# Substitutions in a minibinder against an LmbE family deacetylase

The target is an LmbE family N-acetylglucosaminyl deacetylase from Rathayibacter.

Target sequence: MARALAIVAHPDDEVLGVGGTLASLSASGVEVFVAVACEGVGLRHGTASLDSVRARTSHAASLLGVSRCLFGSHGLDGRLLADQEQSEVVRYVERLIEEIRPQVVFTHASQDIHADHRSLRVAVLYASRTFVRPFLTELMLFETLSSTEQGFGITNAFRPNTFVDVSGHMSAKLAALSLYEEELGPFPHPRSREAVEGLAVVRGAQAGFNRAEAFEMVFSKRGSLCFNVS

Starting binder sequence: SEEDRDEEGELRMKGALVALRYAAEQDPDMRPVVRAFERVASKLLGGRPLEVSEEDEEEFARRAEEDPYELIAEFGRHLREAQ

Co-folded model of the target and the binder:
Amino acid sequence: MARALAIVAHPDDEVLGVGGTLASLSASGVEVFVAVACEGVGLRHGTASLDSVRARTSHAASLLGVSRCLFGSHGLDGRLLADQEQSEVVRYVERLIEEIRPQVVFTHASQDIHADHRSLRVAVLYASRTFVRPFLTELMLFETLSSTEQGFGITNAFRPNTFVDVSGHMSAKLAALSLYEEELGPFPHPRSREAVEGLAVVRGAQAGFNRAEAFEMVFSKRGSLCFNVS
Amino acid sequence: SEEDRDEEGELRMKGALVALRYAAEQDPDMRPVVRAFERVASKLLGGRPLEVSEEDEEEFARRAEEDPYELIAEFGRHLREAQ
Repeated sequence: MARALAIVAHPDDEVLGVGGTLASLSASGVEVFVAVACEGVGLRHGTASLDSVRARTSHAASLLGVSRCLFGSHGLDGRLLADQEQSEVVRYVERLIEEIRPQVVFTHASQDIHADHRSLRVAVLYASRTFVRPFLTELMLFETLSSTEQGFGITNAFRPNTFVDVSGHMSAKLAALSLYEEELGPFPHPRSREAVEGLAVVRGAQAGFNRAEAFEMVFSKRGSLCFNVS
Repeated sequence: SEEDRDEEGELRMKGALVALRYAAEQDPDMRPVVRAFERVASKLLGGRPLEVSEEDEEEFARRAEEDPYELIAEFGRHLREAQ
């Protein structure tokens, strides 16, 4: 059974960046996992709210066909993931990847203004070195509305080269996103339903699909080169 | 009261389920989403299935057609506020 793992910093990142793709993978028989590193953001140690955040995140993920959510418990007491020693973040990511042993990993794009997104991405890159984890065949980076595009030329642009047709899964993405309604805003907010749909339309047009999610492919490993002619 | 919140929660689950079922009539790819939501609702009800009567369907039908995602969002808001 092929396995896919999305490693994201905060609840809702997985739906915004890769939700349609997760639903598509699940529908095709791939076992799909989501790891949320920092579900504790905005919370204090010992709070009952952590369980509630985890529950809602798991409910939203199940609408996408996700098999299991894993939680890193970072972000508590105002401590950003980016404030931790990078070696600690790497060890966390390495444990995730070794536990799940995925063929495909998704994480945040390098062109993102959120420090937690960048810290996590660096750790995922380090943990995914091809000679260390040979079971991993693809690593892809996704954009996150309200974060990736807010670089405004201060950082390198997100440069997608891989597109997944999500035309049949946009409704599932929007349904899951609706469970995070307080994280959205009315149009023209970048997380509005209009903006989320509009991005999928633009990325779809880029690749000849009605709707797409776009990625930067870090690497793709193949045992042989075969054409799928259909 | 807690009884009022439980009744509101179940009402919001019913609205969300009607919305998802309406979407699935238009898009068969939504059928797995309906089943996933039914499992979510059952968990929240302590294992019993969420029952949606004809009266419930009639109550939410117009809204489900106009904006099904708003009905789902009402349920999401209830989950957040119930903490």

Every structure and outcome here is a computed prediction, and none has been checked by experiment.

## L44->S

What happens when L44, on the binder's helix 2, becomes a small, polar serine?

Prediction: The variant comes out ahead of the starting design. Leucine and serine both make only glancing contact with the target's H59, so the contacts do not explain the gain. Possibly a hydrophobic side chain is of little use where it buries so little surface. This variant becomes the working design.

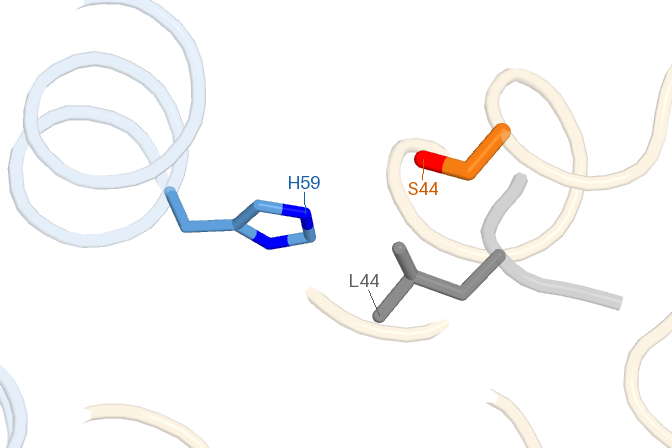
L44->S beside target H59, with the old side chain in gray, the new one in orange and the target in blue. The close-ups each come from a single predicted structure, whose polar contacts are dashed; the description keeps to bonds found in a majority of the models.

## Y69->D and E70->Y

On binder helix 4, how does the design fare with aspartate at 69 and tyrosine at 70?

Prediction: It falls far behind the working design. Binder Y69 had rested against target L174, A175 and R193, while binder E70 only grazed R193. The variant cannot be placed reliably on the target, so its contacts are unknown. Losing the ring at 69 is a plausible cause, though the substitutions are not tested separately. Neither is kept.

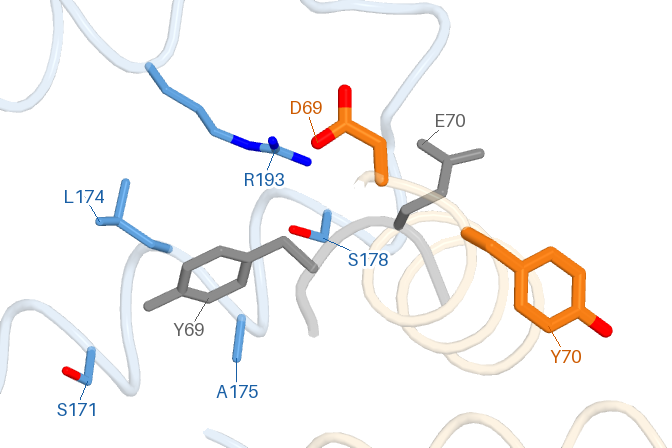
Y69->D and E70->Y laid onto the earlier pose, near target L174, A175 and R193.

## Q83->F

What comes of replacing the binder's last residue, Q83, with phenylalanine?

Prediction: This variant ends up behind, and Q83 stays. The glutamine lies against target A48, S52 and V53, forms main-chain hydrogen bonds with A48 and S49, and also bonds to the backbone of S52. Phenylalanine instead sits against target D51, S52 and A55 without those bonds, which suggests that the new packing does not repay their loss.

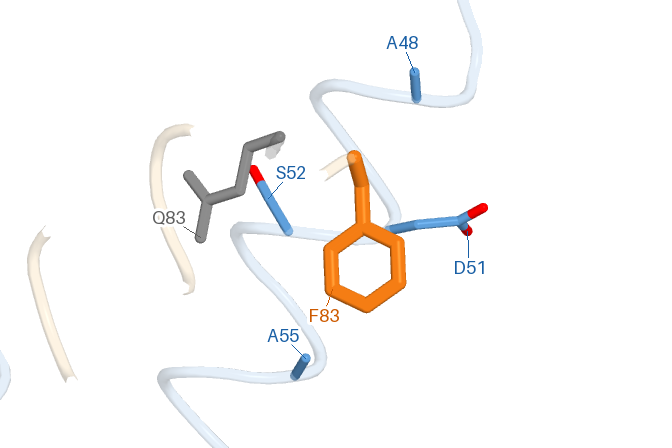
Q83->F near target A48, D51, S52 and A55, with the old binder laid onto the new pose.

## A23->M and A36->N

Two binder alanines grow, to methionine on helix 1 and asparagine on helix 2. Where does that leave the design?

Prediction: Far ahead. Binder A23 had no lasting contact with the target, whereas M23 reaches target S171. Binder A36 only brushed target S62, and N36 hydrogen bonds to that residue's backbone, a role well suited to an amide. Either added contact could account for the gain, and both substitutions enter the working design.

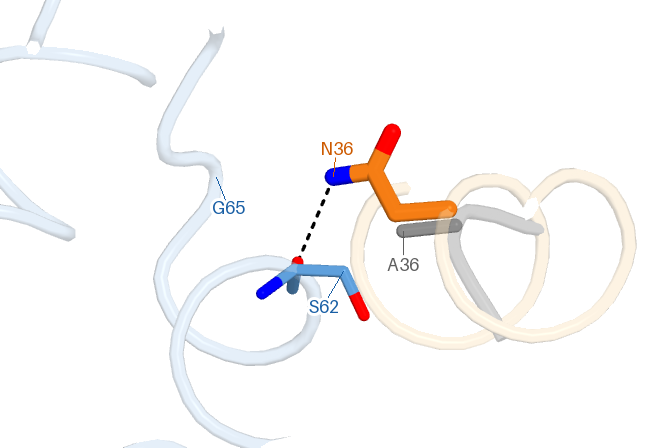
A36->N with target S62 and G65.

## A41->L and G76->A

What is the effect of adding bulk at binder A41 on helix 2 and G76 on helix 4?

Prediction: The pair comes out behind and is dropped. Light contacts become closer ones, with binder L41 against target H59 and binder A76 against target L179. Binder F37 also gains contact with H59, and binder R77 and R80 with target E181. However, binder L79 and R80 lose their packing against target H59 and R56, respectively. The added bulk may shift how the helices sit.

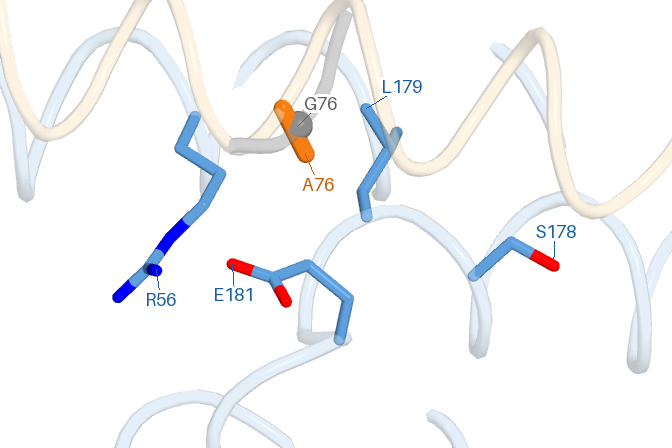
G76->A among target R56, S178, L179 and E181.

## Y69->P and A82->L

Suppose binder helix 4 takes proline at 69 and leucine at 82. How does it compare?

Prediction: The variant lands far behind, leaving the working design unchanged. No trustworthy bound arrangement emerges. Binder A82 had only skimmed target S49 and S52, whereas proline removes the ring that covered target L174, A175 and R193 and also constrains the backbone. That makes position 69 the likelier cause, although this pair cannot prove it.

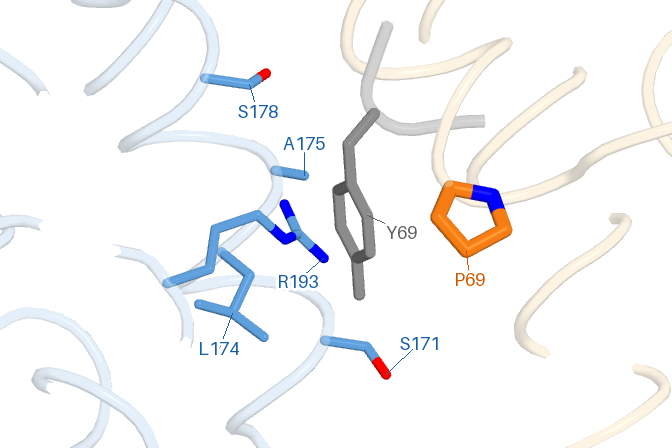
Y69->P with target S171, L174, A175, S178 and R193.

## A73->N

How does asparagine do in place of A73 on binder helix 4?

Prediction: It comes out behind, so alanine is retained. Both side chains lie against target E181, and the variant even adds a hydrogen bond from the backbone of binder R80 to target S52. The contacts offer no clear reason for the setback. Asparagine's lower preference for helices could contribute.

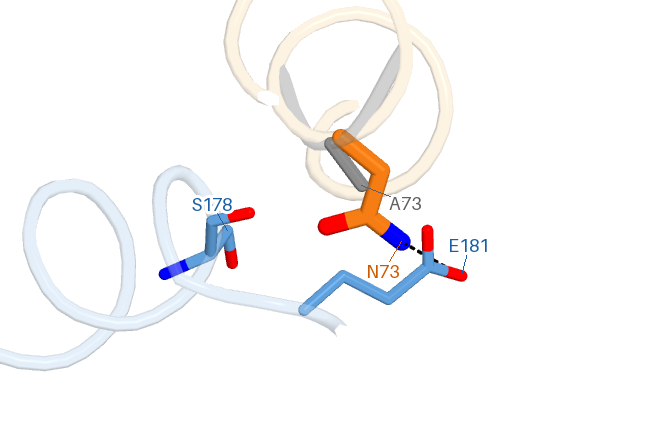
A73->N next to target S178 and E181.

## E81->P

What follows when proline replaces E81, near the end of binder helix 4?

Prediction: The two designs finish about level. Binder E81 hardly meets target T47, while P81 settles against the hydrophobic target residues L43 and V53. Neighbouring binder R80 loses its packing against target R56, but also escapes that residue's like charge. These changes may offset one another, and the substitution is not carried forward.

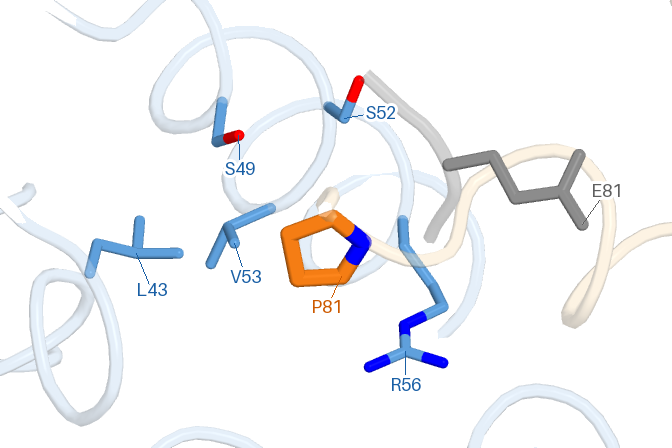
E81->P near target L43, V53 and R56, with the old binder laid onto the new pose.

## V40->S

On binder helix 2, what does exchanging valine for serine at 40 do?

Prediction: It moves the design ahead. Binder V40 made nonpolar contact with target H59 and S62, whereas S40 hydrogen bonds to H59. Binder S44 now bonds to that histidine too, and the backbone of binder N36 bonds to target S62, though binder L79 loses contact with H59. This polar patch seems to favor hydrogen-bonding partners. S40 joins the working design.

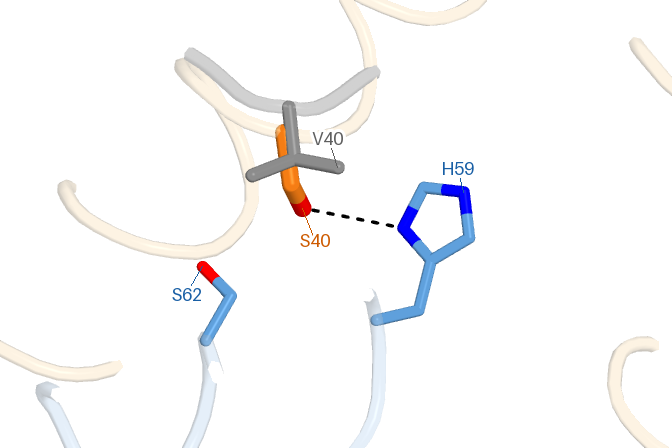
V40->S with target H59 and S62.

## M30->I

How does isoleucine compare with methionine at position 30 of binder helix 2?

Prediction: Isoleucine falls behind, and M30 remains. Methionine spans target S171 and A172, but isoleucine reaches only S171. Binder V33 picks up target A172, while binder L20 loses target L63. A long, flexible side chain probably fits here more easily than a shorter one branched near the backbone.

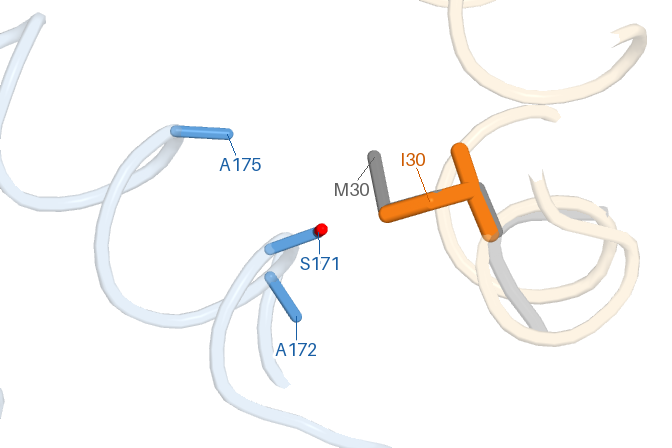
M30->I beside target S171, A172 and A175.

## A73->H and Q83->H

What if histidine goes into both position 73 on binder helix 4 and the terminal position 83?

Prediction: The variant finishes behind and is set aside. Binder H73 keeps alanine's contact with target E181, reaches L184, and both touches and hydrogen bonds to S178. Binder H83 gives up glutamine's contact with target A48 and only grazes T47 and S49, while binder D29 loses target G168. Either substitution could be responsible, since a lone change at each position has also fallen behind.

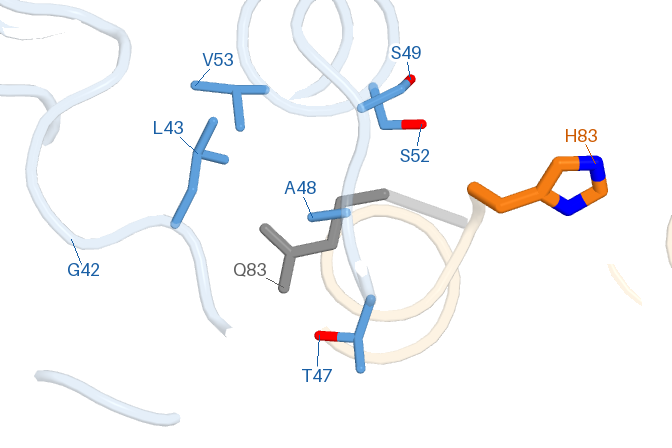
Q83->H near target T47, A48, S49 and S52.

## Y69->V and A73->R

Where does a variant with valine at 69 and arginine at 73 of binder helix 4 stand?

Prediction: It stands far behind, and neither substitution is adopted. Binder Y69 covered target L174, A175, S178 and R193, but valine scarcely reaches S178. Binder R73 adds target S178 to the existing E181 contact. Elsewhere, binder L20, M30 and I72 lose packing while V33 and L79 gain some. Hydrophobic character alone may be insufficient at 69, though the arginine could share the blame.

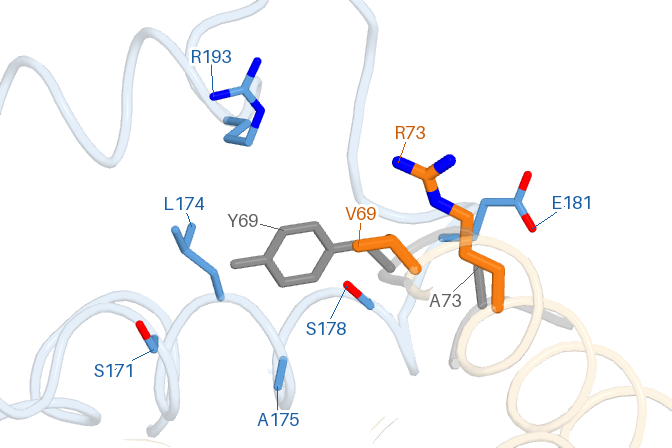
Y69->V and A73->R with target L174, A175, S178, E181 and R193.

## Y69->N

What happens when binder Y69 becomes asparagine, with no other substitution?

Prediction: The design drops far behind, so tyrosine stays. Asparagine hydrogen bonds to target S178 but gives up the ring's packing across target L174, A175, S178 and R193. The backbone of binder N36 also loses its bond to target S62. This variant isolates position 69, and a need for a broad side chain there would also fit the results with aspartate, proline and valine.

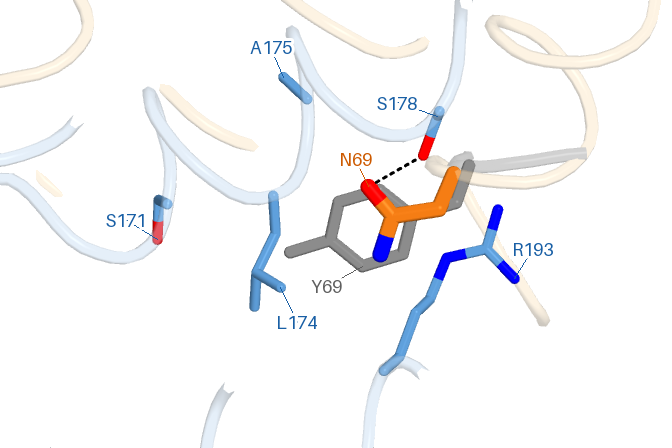
Y69->N among target L174, A175, S178 and R193.

## I72->Y

How does the design respond to tyrosine in place of I72 on binder helix 4?

Prediction: It comes out far behind, and I72 is kept. Both residues contact target A175, S178 and L179, but other contacts rearrange. Binder L20 loses target L63, and target A172 passes from binder M30 to V33. Binder N36 loses its backbone's bond to target S62 and engages L63 instead. The larger ring may push the binder into a less favorable seat.

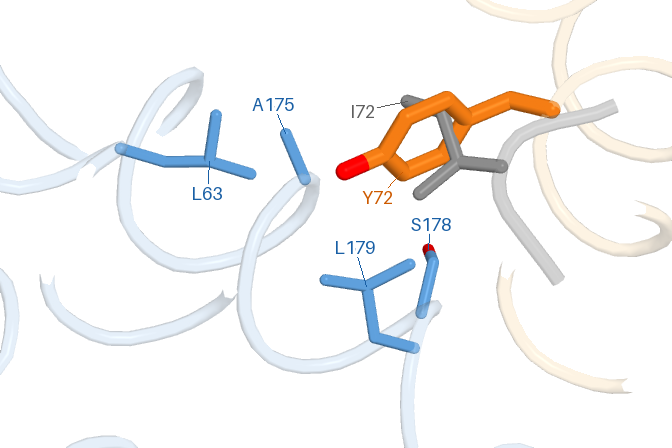
I72->Y with target L63, A175, S178 and L179.

## A82->V

At the end of binder helix 4, what results from changing A82 to valine?

Prediction: The variant is roughly even with the working design. Alanine just brushes target S52, and valine has no persistent target contact, so this position appears to contribute little to the interface. The working design keeps A82.

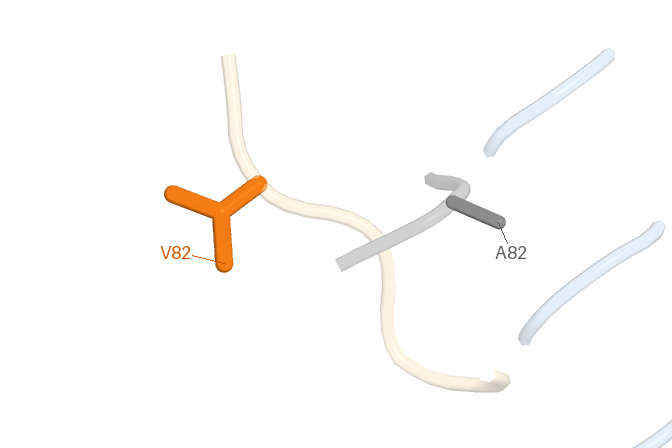
A82->V, with the old binder laid onto the new pose and no target residue close enough to draw.

## S44->D

How does a negatively charged aspartate compare with serine at 44 on binder helix 2?

Prediction: Neither pulls ahead. Both hydrogen bond to target H59, and aspartate also rests against it without evident benefit. Either small polar side chain seems able to serve this histidine. S44 is retained.

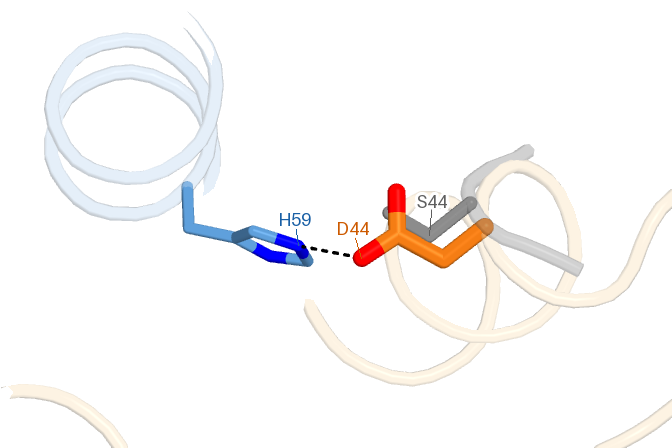
S44->D beside target H59.

## The design with A23->M, A36->N, V40->S and L44->S

The best design overall carries these four substitutions. It comes out far ahead of the start in the prediction, and its interface is modelled with confidence.

Final binder sequence: SEEDRDEEGELRMKGALVALRYMAEQDPDMRPVVRNFERSASKSLGGRPLEVSEEDEEEFARRAEEDPYELIAEFGRHLREAQ

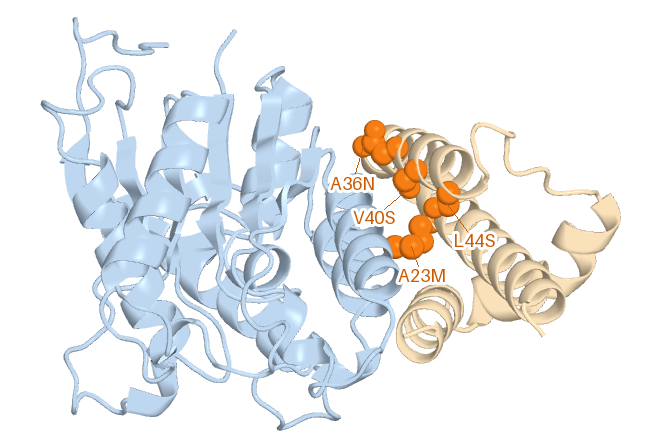
The whole final complex, with the target in pale blue, the binder in pale orange and the side chains that differ from the start as orange spheres.

## What this target wants from a binder

On binder helix 4, the predictions favor a broad aromatic side chain at 69, where tyrosine covers target L174, A175, S178 and R193. They also favor isoleucine at 72, against target A175, S178 and L179, and a small alanine at 73. Binder R77 and R80 form modelled salt bridges with target E181 and E182, respectively, though neither arginine is varied.

On helix 2, the predictions favor small polar residues at 40 and 44 that hydrogen bond to target H59, and a flexible methionine at 30 against target S171 and A172. Binder N36, which bonds to target S62, is favored together with M23 on helix 1, although M23 is not among the final design's steady contacts. Hydrophobic binder residues L20, V33 and F37 cover target L63, and glutamine is preferred at the binder's end, by target A48.

The predictions argue most strongly against shrinking binder Y69 or enlarging I72 to tyrosine. They also disfavor isoleucine at 30, added bulk at 41 and 76 together, and the replacements tried at 73 and 83. Several of these make new contacts while established ones disappear, so a substitution is best judged across the whole interface.